The starting design is an antibody Fv set against a bacterial DNA repair enzyme, methylated-DNA--[protein]-cysteine S-methyltransferase. All structures and binding changes here come from computer modelling, not lab measurement.

Target: MTPARKELAEYFEKAGQEFTCETVFTEGTEFEKKVWETLKEIPYGETRTYKWLAEKIGKPHAFRAVGNALSKNPIPIIFPCHRIIETDGSIGGYSPGVNIKRRLLAIEYYTKKN

Starting design: VH: EVQLVESGGGLVQPKGSLKLSCAASGFDLEDYNMNWVRQAPGKGLEWVARIGYFLQDYVTYYADSVKDRFTISRDDSQSMLYLQMNNLKTEDTAMYYCVRSNGDYWGQGTSVTVSS VL: DIQMTQSPASLSASVGETVTITCRASGNINDYLAWFQQKQGKSPQLLVYNADNLEDGVPSRFSGSGSGTQYSLKINSLQPEDFGSYYCQHLYNPPYTFGGGTKLEIK

Predicted starting complex, target first:
């Protein structure tokens, strides 16, 4: 079992909170890669906003561009784009489906709260 | 299509109570912050209350003018938002709107008149 | 509590003109500002969120700008359907107060 596959299984089955496997992006612009890499700064069970992410990457008004980059995330969960929510705090969109985003966030939220 | 439909408004005497409902459809209510906003006749908009969803631990906030008299609540399984209004005053007379999140969707409003 | 001071309270303009409405916050709201349009007898509609992001479906002649405590809504080349009332609202921290509104009327 590869390290990535093992850590994903632990995430879903054992409430594993960390991904330590090595990854590399073979596609994407430098902007997109910066967006995706910054996602790993968001701790398990926490969320940040599109506004926070735009500010973190040094482009504080690039909300649409950040959202577009997040929709192209090639390695979801490991790069936790599901932890980015709307600036008003509402759940927001998710390319795999909002139902999946809700489930991922619920797993993390209730694990950390308990 | 996203819809918010308020109901439960009407004429009520001062110190009376009224419960407003908002039926949500076309989206999963459980994923959103929700608000009540009111507008007195001929006046501007006034934010009344907000309730968070599961990520925000359902935290509620109220305008000072309604604090301790109004209670916002939600029933996500029924896709309903509520506003319980107690000890009503004439200054509570307004159109009451159900509002999603940052205001991307508004209901048509329900009218509340508080008069002797 | 953060108060929003909106100006002008009313504004008369002709079709084709450019108008600007302003809101000043009593404290920094960090671009957590929305603009709404309300036509008579109707519910408000979102125009701009996060100070300068245009809501989907809103004509490009609308634009928001500003930062900190000073924010503006600009309407280029005014159209007949743009007449009505306009409100700003901050969404930084509760209470999430509105500006007093601007009634935009045809000259």

Numbering runs sequentially along each chain. Binder residues are marked heavy or light, and the rest are the target's.

The heavy chain lies along the target's Thr87–Ile91 loop and the helix carrying Arg102, Leu105 and Tyr109. Heavy Asp28, Glu30 and Asp31 form salt bridges with Arg102, while the light chain meets Lys51, His61, Phe63 and Thr87.

## Trial 1: Heavy 53

Heavy Tyr53 to Leu replaces a CDR-H2 ring that lies against Gly89, Ser90 and Ile91 and hydrogen-bonds to that loop's backbone. The replacement is predicted to enhance affinity, and becomes the working design.

The leucine touches only Ile91. Heavy Gln56 now bonds to the Gly89 backbone, heavy Phe54 reaches Tyr109 and heavy Leu55 reaches Ile85, though heavy Tyr32 eases away from Ser90. A smaller hydrophobic side chain may let its neighbours settle closer.

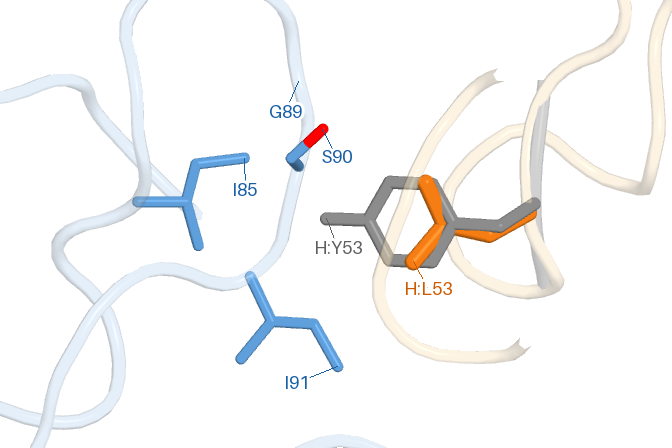
Heavy Tyr53 to Leu near Gly89, Ser90 and Ile91, with the old side chain gray, the new one orange and target residues blue. Each close-up shows one of several predicted models, with close polar atoms joined by dashes; the description keeps to bonds found in a majority of the models.

## Trial 2: Heavy 32

Heavy Tyr32 to Leu changes a CDR-H1 residue that only grazes Ser90. The variant is predicted to bind far more loosely than the working design.

No reliable pose emerges. So slight a contact cannot explain this, but the ring may support the binder's own loops.

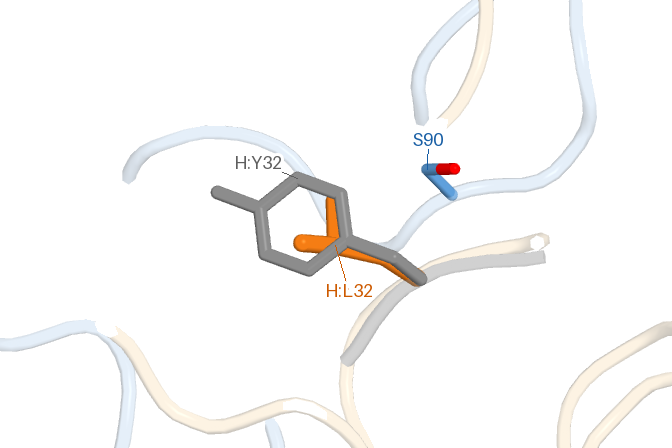
Heavy Tyr32 to Leu beside Ser90.

## Trial 3: Light 31

Light Asp31 to Glu lengthens a CDR-L1 acid that just brushes Lys51 and His61. The predicted effect on binding is neutral, so the working design stands.

The glutamate forms a salt bridge with Lys51, perhaps offset by the cost of immobilizing a flexible side chain.

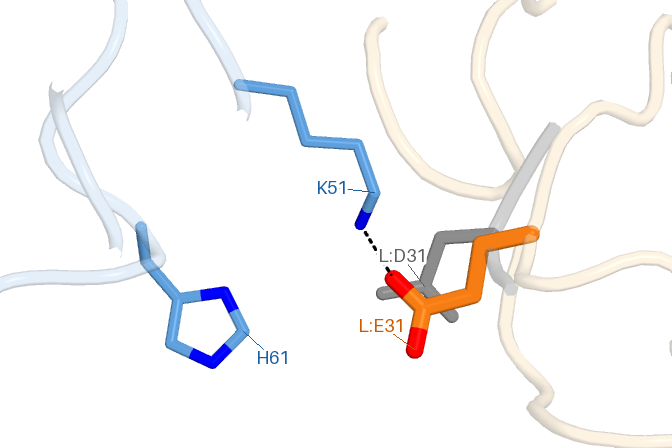
Light Asp31 to Glu near Lys51 and His61.

## Trial 4: Both chains

This trial combines heavy Tyr32 to Leu, heavy Asn102 to Phe, light Asp31 to Asn and light Asn50 to Val. Heavy Asn102 rests on Asp88 with a backbone hydrogen bond, light Asn50 touches Phe63, and the other two make only glancing contacts. The variant is expected to engage the target far less tightly.

Its placement is uncertain. Heavy Leu32 already causes a large predicted loss alone, so the others cannot be judged here.

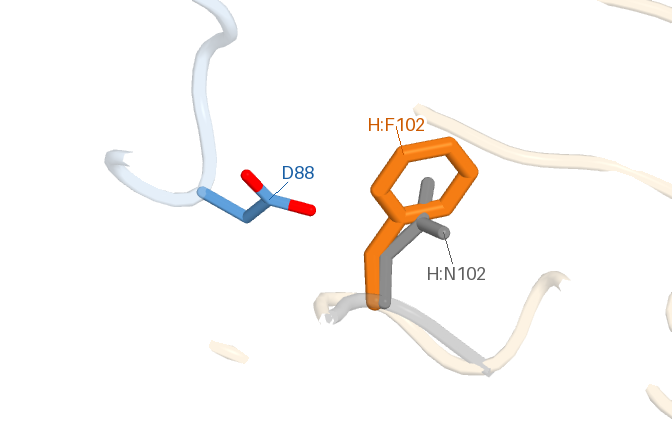
Heavy Asn102 to Phe near Asp88, overlaid on the working design's pose.

## Trial 5: Heavy 31

Heavy Asp31 to Glu extends a residue that pairs backbones with Ile91, lies against Ile91 and Arg102, and forms a salt bridge with the latter. In the model, this is a major setback for binding.

The complex has no dependable arrangement. Since the charge is unchanged, length probably matters: aspartate may suit both partners at once where glutamate overshoots.

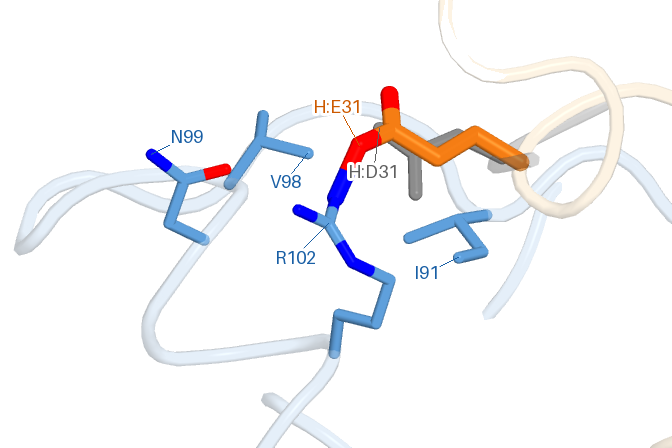
Heavy Asp31 to Glu near Ile91 and Arg102.

## Trial 6: Heavy 52

Heavy Gly52 to Arg adds a long, charged side chain at a CDR-H2 position with no lasting target contact. The replacement is predicted to reduce affinity sharply.

The model cannot place the binder convincingly. Lost contacts offer no explanation, but arginine may crowd or reshape the loop.

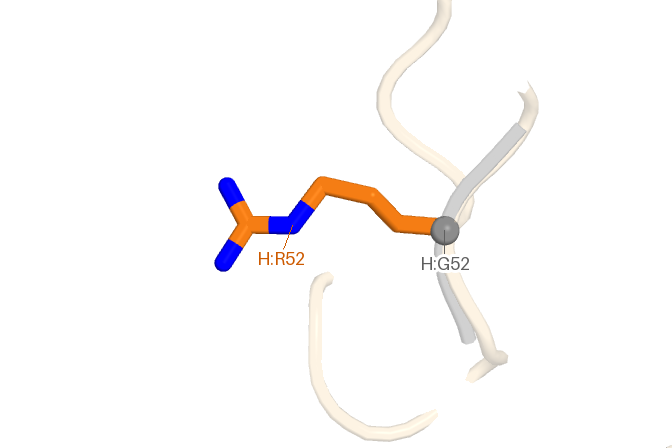
Heavy Gly52 to Arg, with no target residue near enough to draw.

## Trial 7: Three loops

The replacements are heavy Asn33 to Leu, heavy Phe54 to Asn, heavy Leu55 to Tyr and light Asn30 to Asp. Heavy Asn33 hydrogen-bonds to Asp88 and Ser90, heavy Phe54 covers the helix from Arg102 to Tyr109, heavy Leu55 touches Ile85 and Leu105, and light Asn30 skims Lys51. Modelled binding is much looser.

No trustworthy pose results. Losing polar bonds and hydrophobic cover together is a plausible cause, though no single replacement can be blamed.

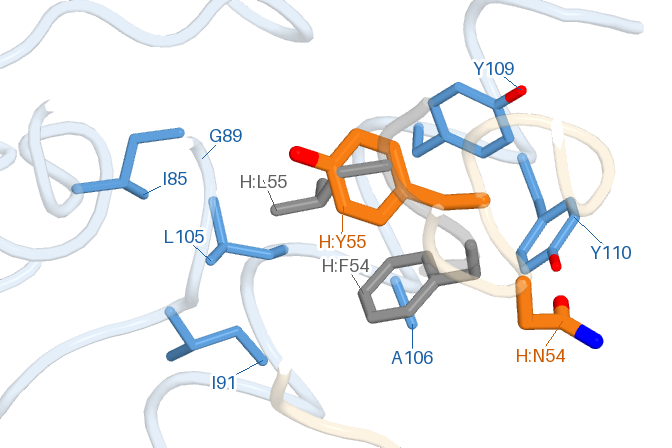
Heavy Leu55 to Tyr and Phe54 to Asn near Ile85, Leu105 and Tyr109, overlaid on the working design's pose.

## Trial 8: Around Arg102 and beyond

Heavy Asp28 to Tyr and heavy Glu30 to Asp alter salt-bridge partners of Arg102. With them come heavy Leu53 to Glu, against Ile91, and light Tyr32 to Pro, against Lys51 and Thr87. The computed effect on binding is strongly negative.

The pose is unresolved. A charge beside greasy Ile91 or a proline constraining CDR-L1 could be responsible, but the causes are inseparable.

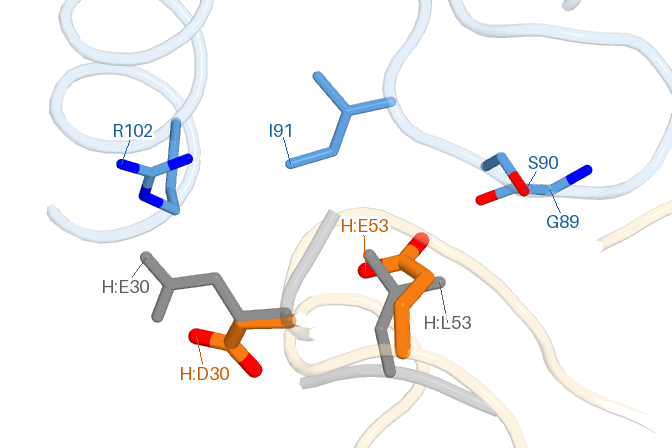
Heavy Leu53 to Glu and Glu30 to Asp near Ile91 and Arg102, overlaid on the working design's pose.

## Trial 9: Light 31 again

Light Asp31 to Asn, now alone, removes the charge from the residue skirting Lys51 and His61. This binder is predicted to hold the target far less tightly.

It finds no convincing position. Because glutamate is tolerated, negative charge near Lys51 seems to matter more than the faint contacts suggest.

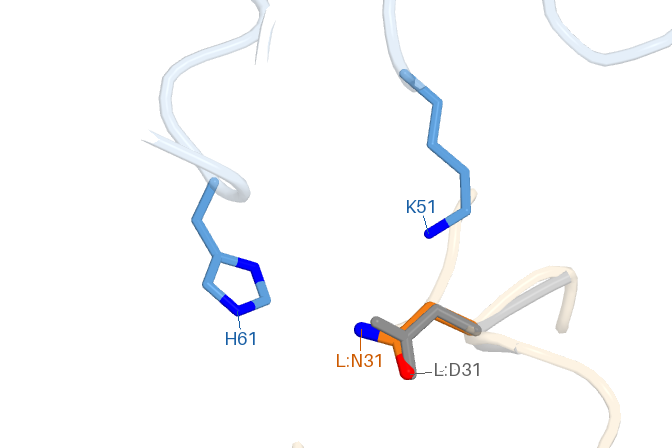
Light Asp31 to Asn near Lys51 and His61, overlaid on the working design's pose.

## Trial 10: Heavy 30

Heavy Glu30 to Ile removes an acid that leans on Arg102 and forms a salt bridge with it. The replacement is a predicted improvement for binding and joins the working design.

Isoleucine still lies against Arg102, while heavy Phe54 loses touch with Tyr109. With heavy Asp28 and Asp31 supplying charge, hydrophobic contact with the arginine's carbon stem may be worth more than another acid.

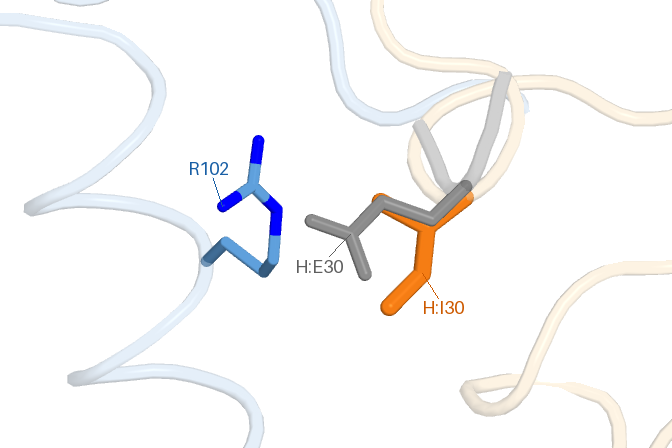
Heavy Glu30 to Ile beside Arg102.

## Trial 11: Size and shape

This trial makes heavy Tyr32 to Thr, heavy Phe54 to Ile, heavy Leu55 to Val and light Asn30 to Gln. The old residues respectively graze Ser90, cover Ile91 and the helix, touch Ile85 and Leu105, and form a backbone hydrogen bond with Lys51. The combination is predicted to cut affinity steeply.

No clear pose appears. The smaller heavy-chain side chains may leave gaps, though none is tested alone.

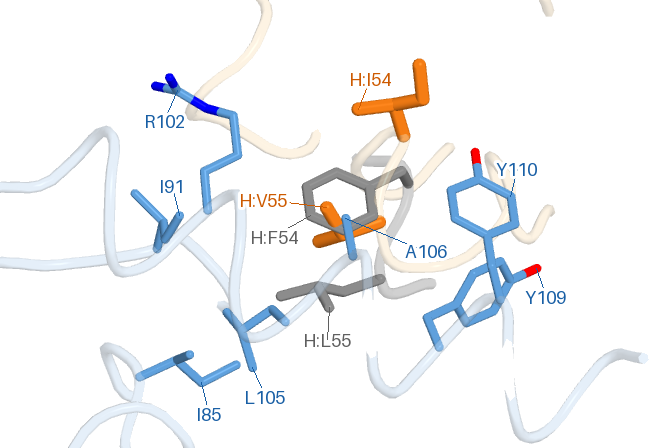
Heavy Phe54 to Ile and Leu55 to Val near Ile85, Ile91 and Leu105.

## Trial 12: Across the interface

The replacements are heavy Phe54 to Trp, heavy Asn102 to Ala, light Asn30 to Asp and light Asp52 to Trp. Heavy Phe54 covers Ile91, Arg102, Leu105 and Ala106. Heavy Asn102 and light Asn30 bond through their backbones to Asp88 and Lys51 respectively, and light Asp52 brushes His61. Binding is modelled as tighter, and all four enter the working design.

Heavy Trp54 extends the coverage to Tyr109 and Tyr110, adding a backbone hydrogen bond with Tyr109. Heavy Ala102 keeps the Asp88 contacts, since its backbone bond needs no particular side chain. Light Asp30 adds a salt bridge to Lys51, despite sitting near the like-charged Glu55. Light Trp52 rests on His61, and light Asn50 gains a hydrogen bond to Thr87. Broader packing and charge pairing may both help, but the credit belongs to the set.

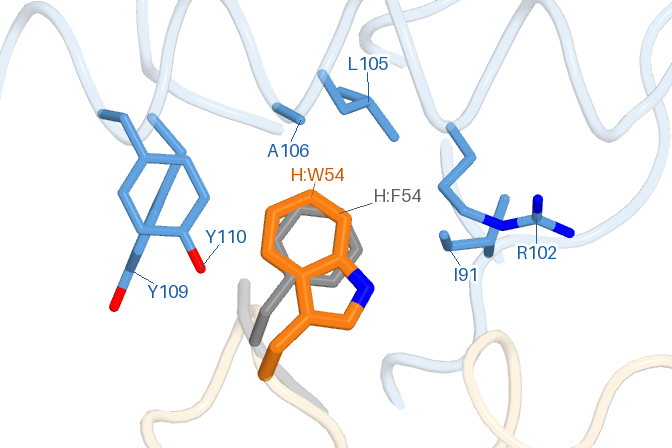
Heavy Phe54 to Trp among Ile91, Arg102, Leu105, Ala106, Tyr109 and Tyr110.

## Trial 13: Heavy 33

Heavy Asn33 to Asp changes a residue that hydrogen-bonds to the Asp88 backbone and, through its own backbone, to Ser90. The predicted effect on binding is severely negative.

Both bonds vanish, leaving the aspartate against Gly89, while heavy Ser101 comes to rest on Asp88. The site probably needs asparagine's hydrogen-bond donor, and an acid may also repel Asp88.

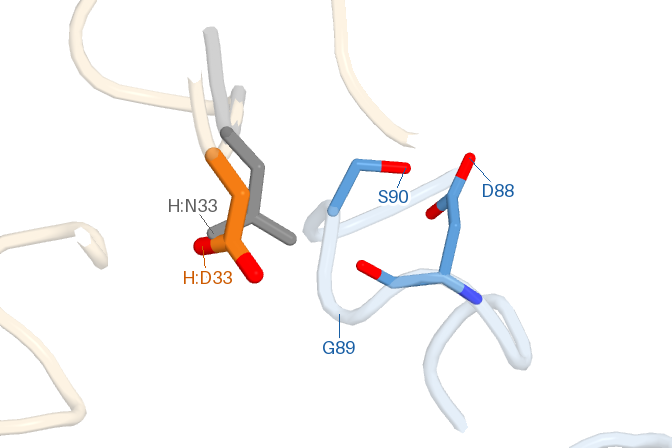
Heavy Asn33 to Asp near Asp88, Gly89 and Ser90.

## Trial 14: Heavy 54

Heavy Trp54 to Asn removes the ring spanning Ile91 and the helix from Arg102 to Tyr110. The variant is expected to grip the target far more weakly.

Asparagine makes no persistent contact, although heavy Leu55 picks up Ala106. A small polar side chain apparently cannot cover this largely hydrophobic patch.

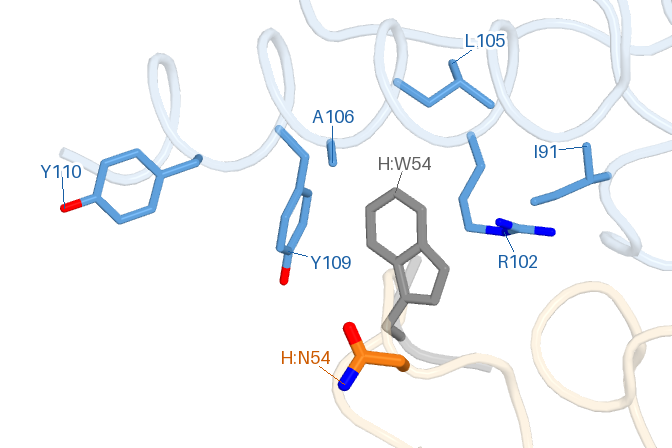
Heavy Trp54 to Asn near Ile91, Leu105 and Tyr109.

## Trial 15: CDR-H2 and the light chain

Heavy Leu53 to Phe and heavy Leu55 to Gln replace leucines touching Ile91. Light Asp30 to Lys reverses the charge paired with Lys51, and light Leu54 to Phe alters a residue whose backbone bonds to Arg64. Together they are a large predicted setback.

Heavy Phe53 shifts to Gly89 and Ser90, and heavy Gln55 to Leu105. Heavy Trp54 leaves Ile91, and heavy Gln56 loses its Gly89 bond. Light Lys30 keeps only the backbone bond to Lys51, and light Phe54 hardly reaches Arg64, though light Trp52 gains a hydrogen bond to His61. Uncovering Ile91 and losing the salt bridge may both contribute.

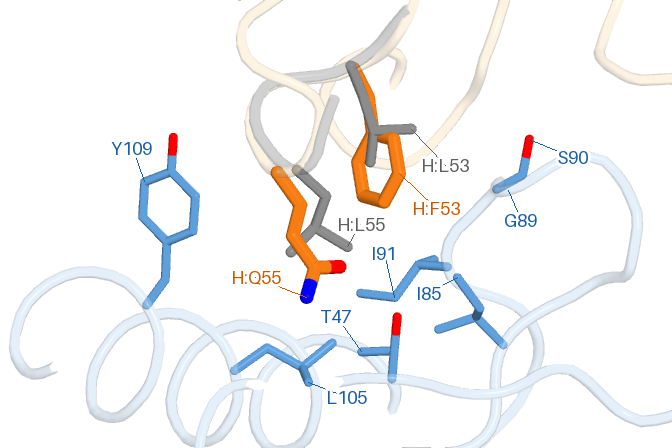
Heavy Leu55 to Gln and Leu53 to Phe near Gly89, Ser90, Ile91 and Leu105.

## What the target favors

The best design comes from trial 12 and carries heavy Ile30, Leu53, Trp54 and Ala102 with light Asp30 and Trp52. It is predicted to bind far better than the start, with moderate confidence in the modelled interface.

Final design: VH: EVQLVESGGGLVQPKGSLKLSCAASGFDLIDYNMNWVRQAPGKGLEWVARIGLWLQDYVTYYADSVKDRFTISRDDSQSMLYLQMNNLKTEDTAMYYCVRSAGDYWGQGTSVTVSS VL: DIQMTQSPASLSASVGETVTITCRASGNIDDYLAWFQQKQGKSPQLLVYNAWNLEDGVPSRFSGSGSGTQYSLKINSLQPEDFGSYYCQHLYNPPYTFGGGTKLEIK

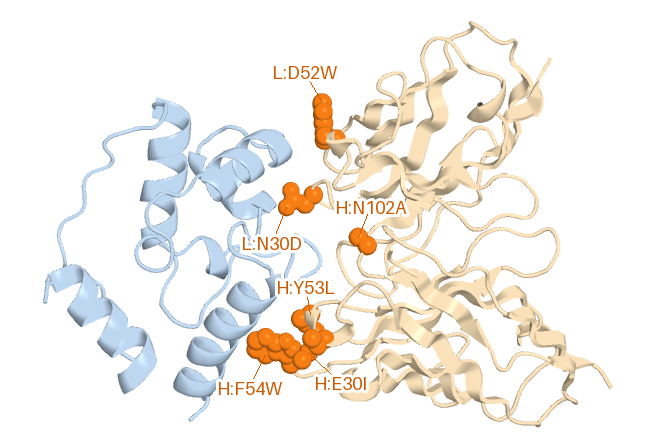
The final complex, with the target pale blue, the binder pale orange and side chains differing from the start as orange spheres.

The predictions favor a large aromatic at heavy 54 across the Arg102–Tyr110 helix, with leucine at heavy 53 against Ile91. At Arg102 they favor a short acid at heavy 31 and hydrophobic isoleucine at heavy 30. The Asp88–Ser90 stretch suits a neutral hydrogen-bond donor, heavy Asn33, and Lys51 suits an acid at light 31. Heavy Leu55 and Ala102 and light Asp30 and Trp52 fit the best design, but lack individual tests.

The predictions argue against a small polar residue at heavy 54, an acid at heavy 33, a longer acid at heavy 31 and a neutral amide at light 31. They also favor leaving heavy Tyr32 and Gly52 alone, however little these touch the target.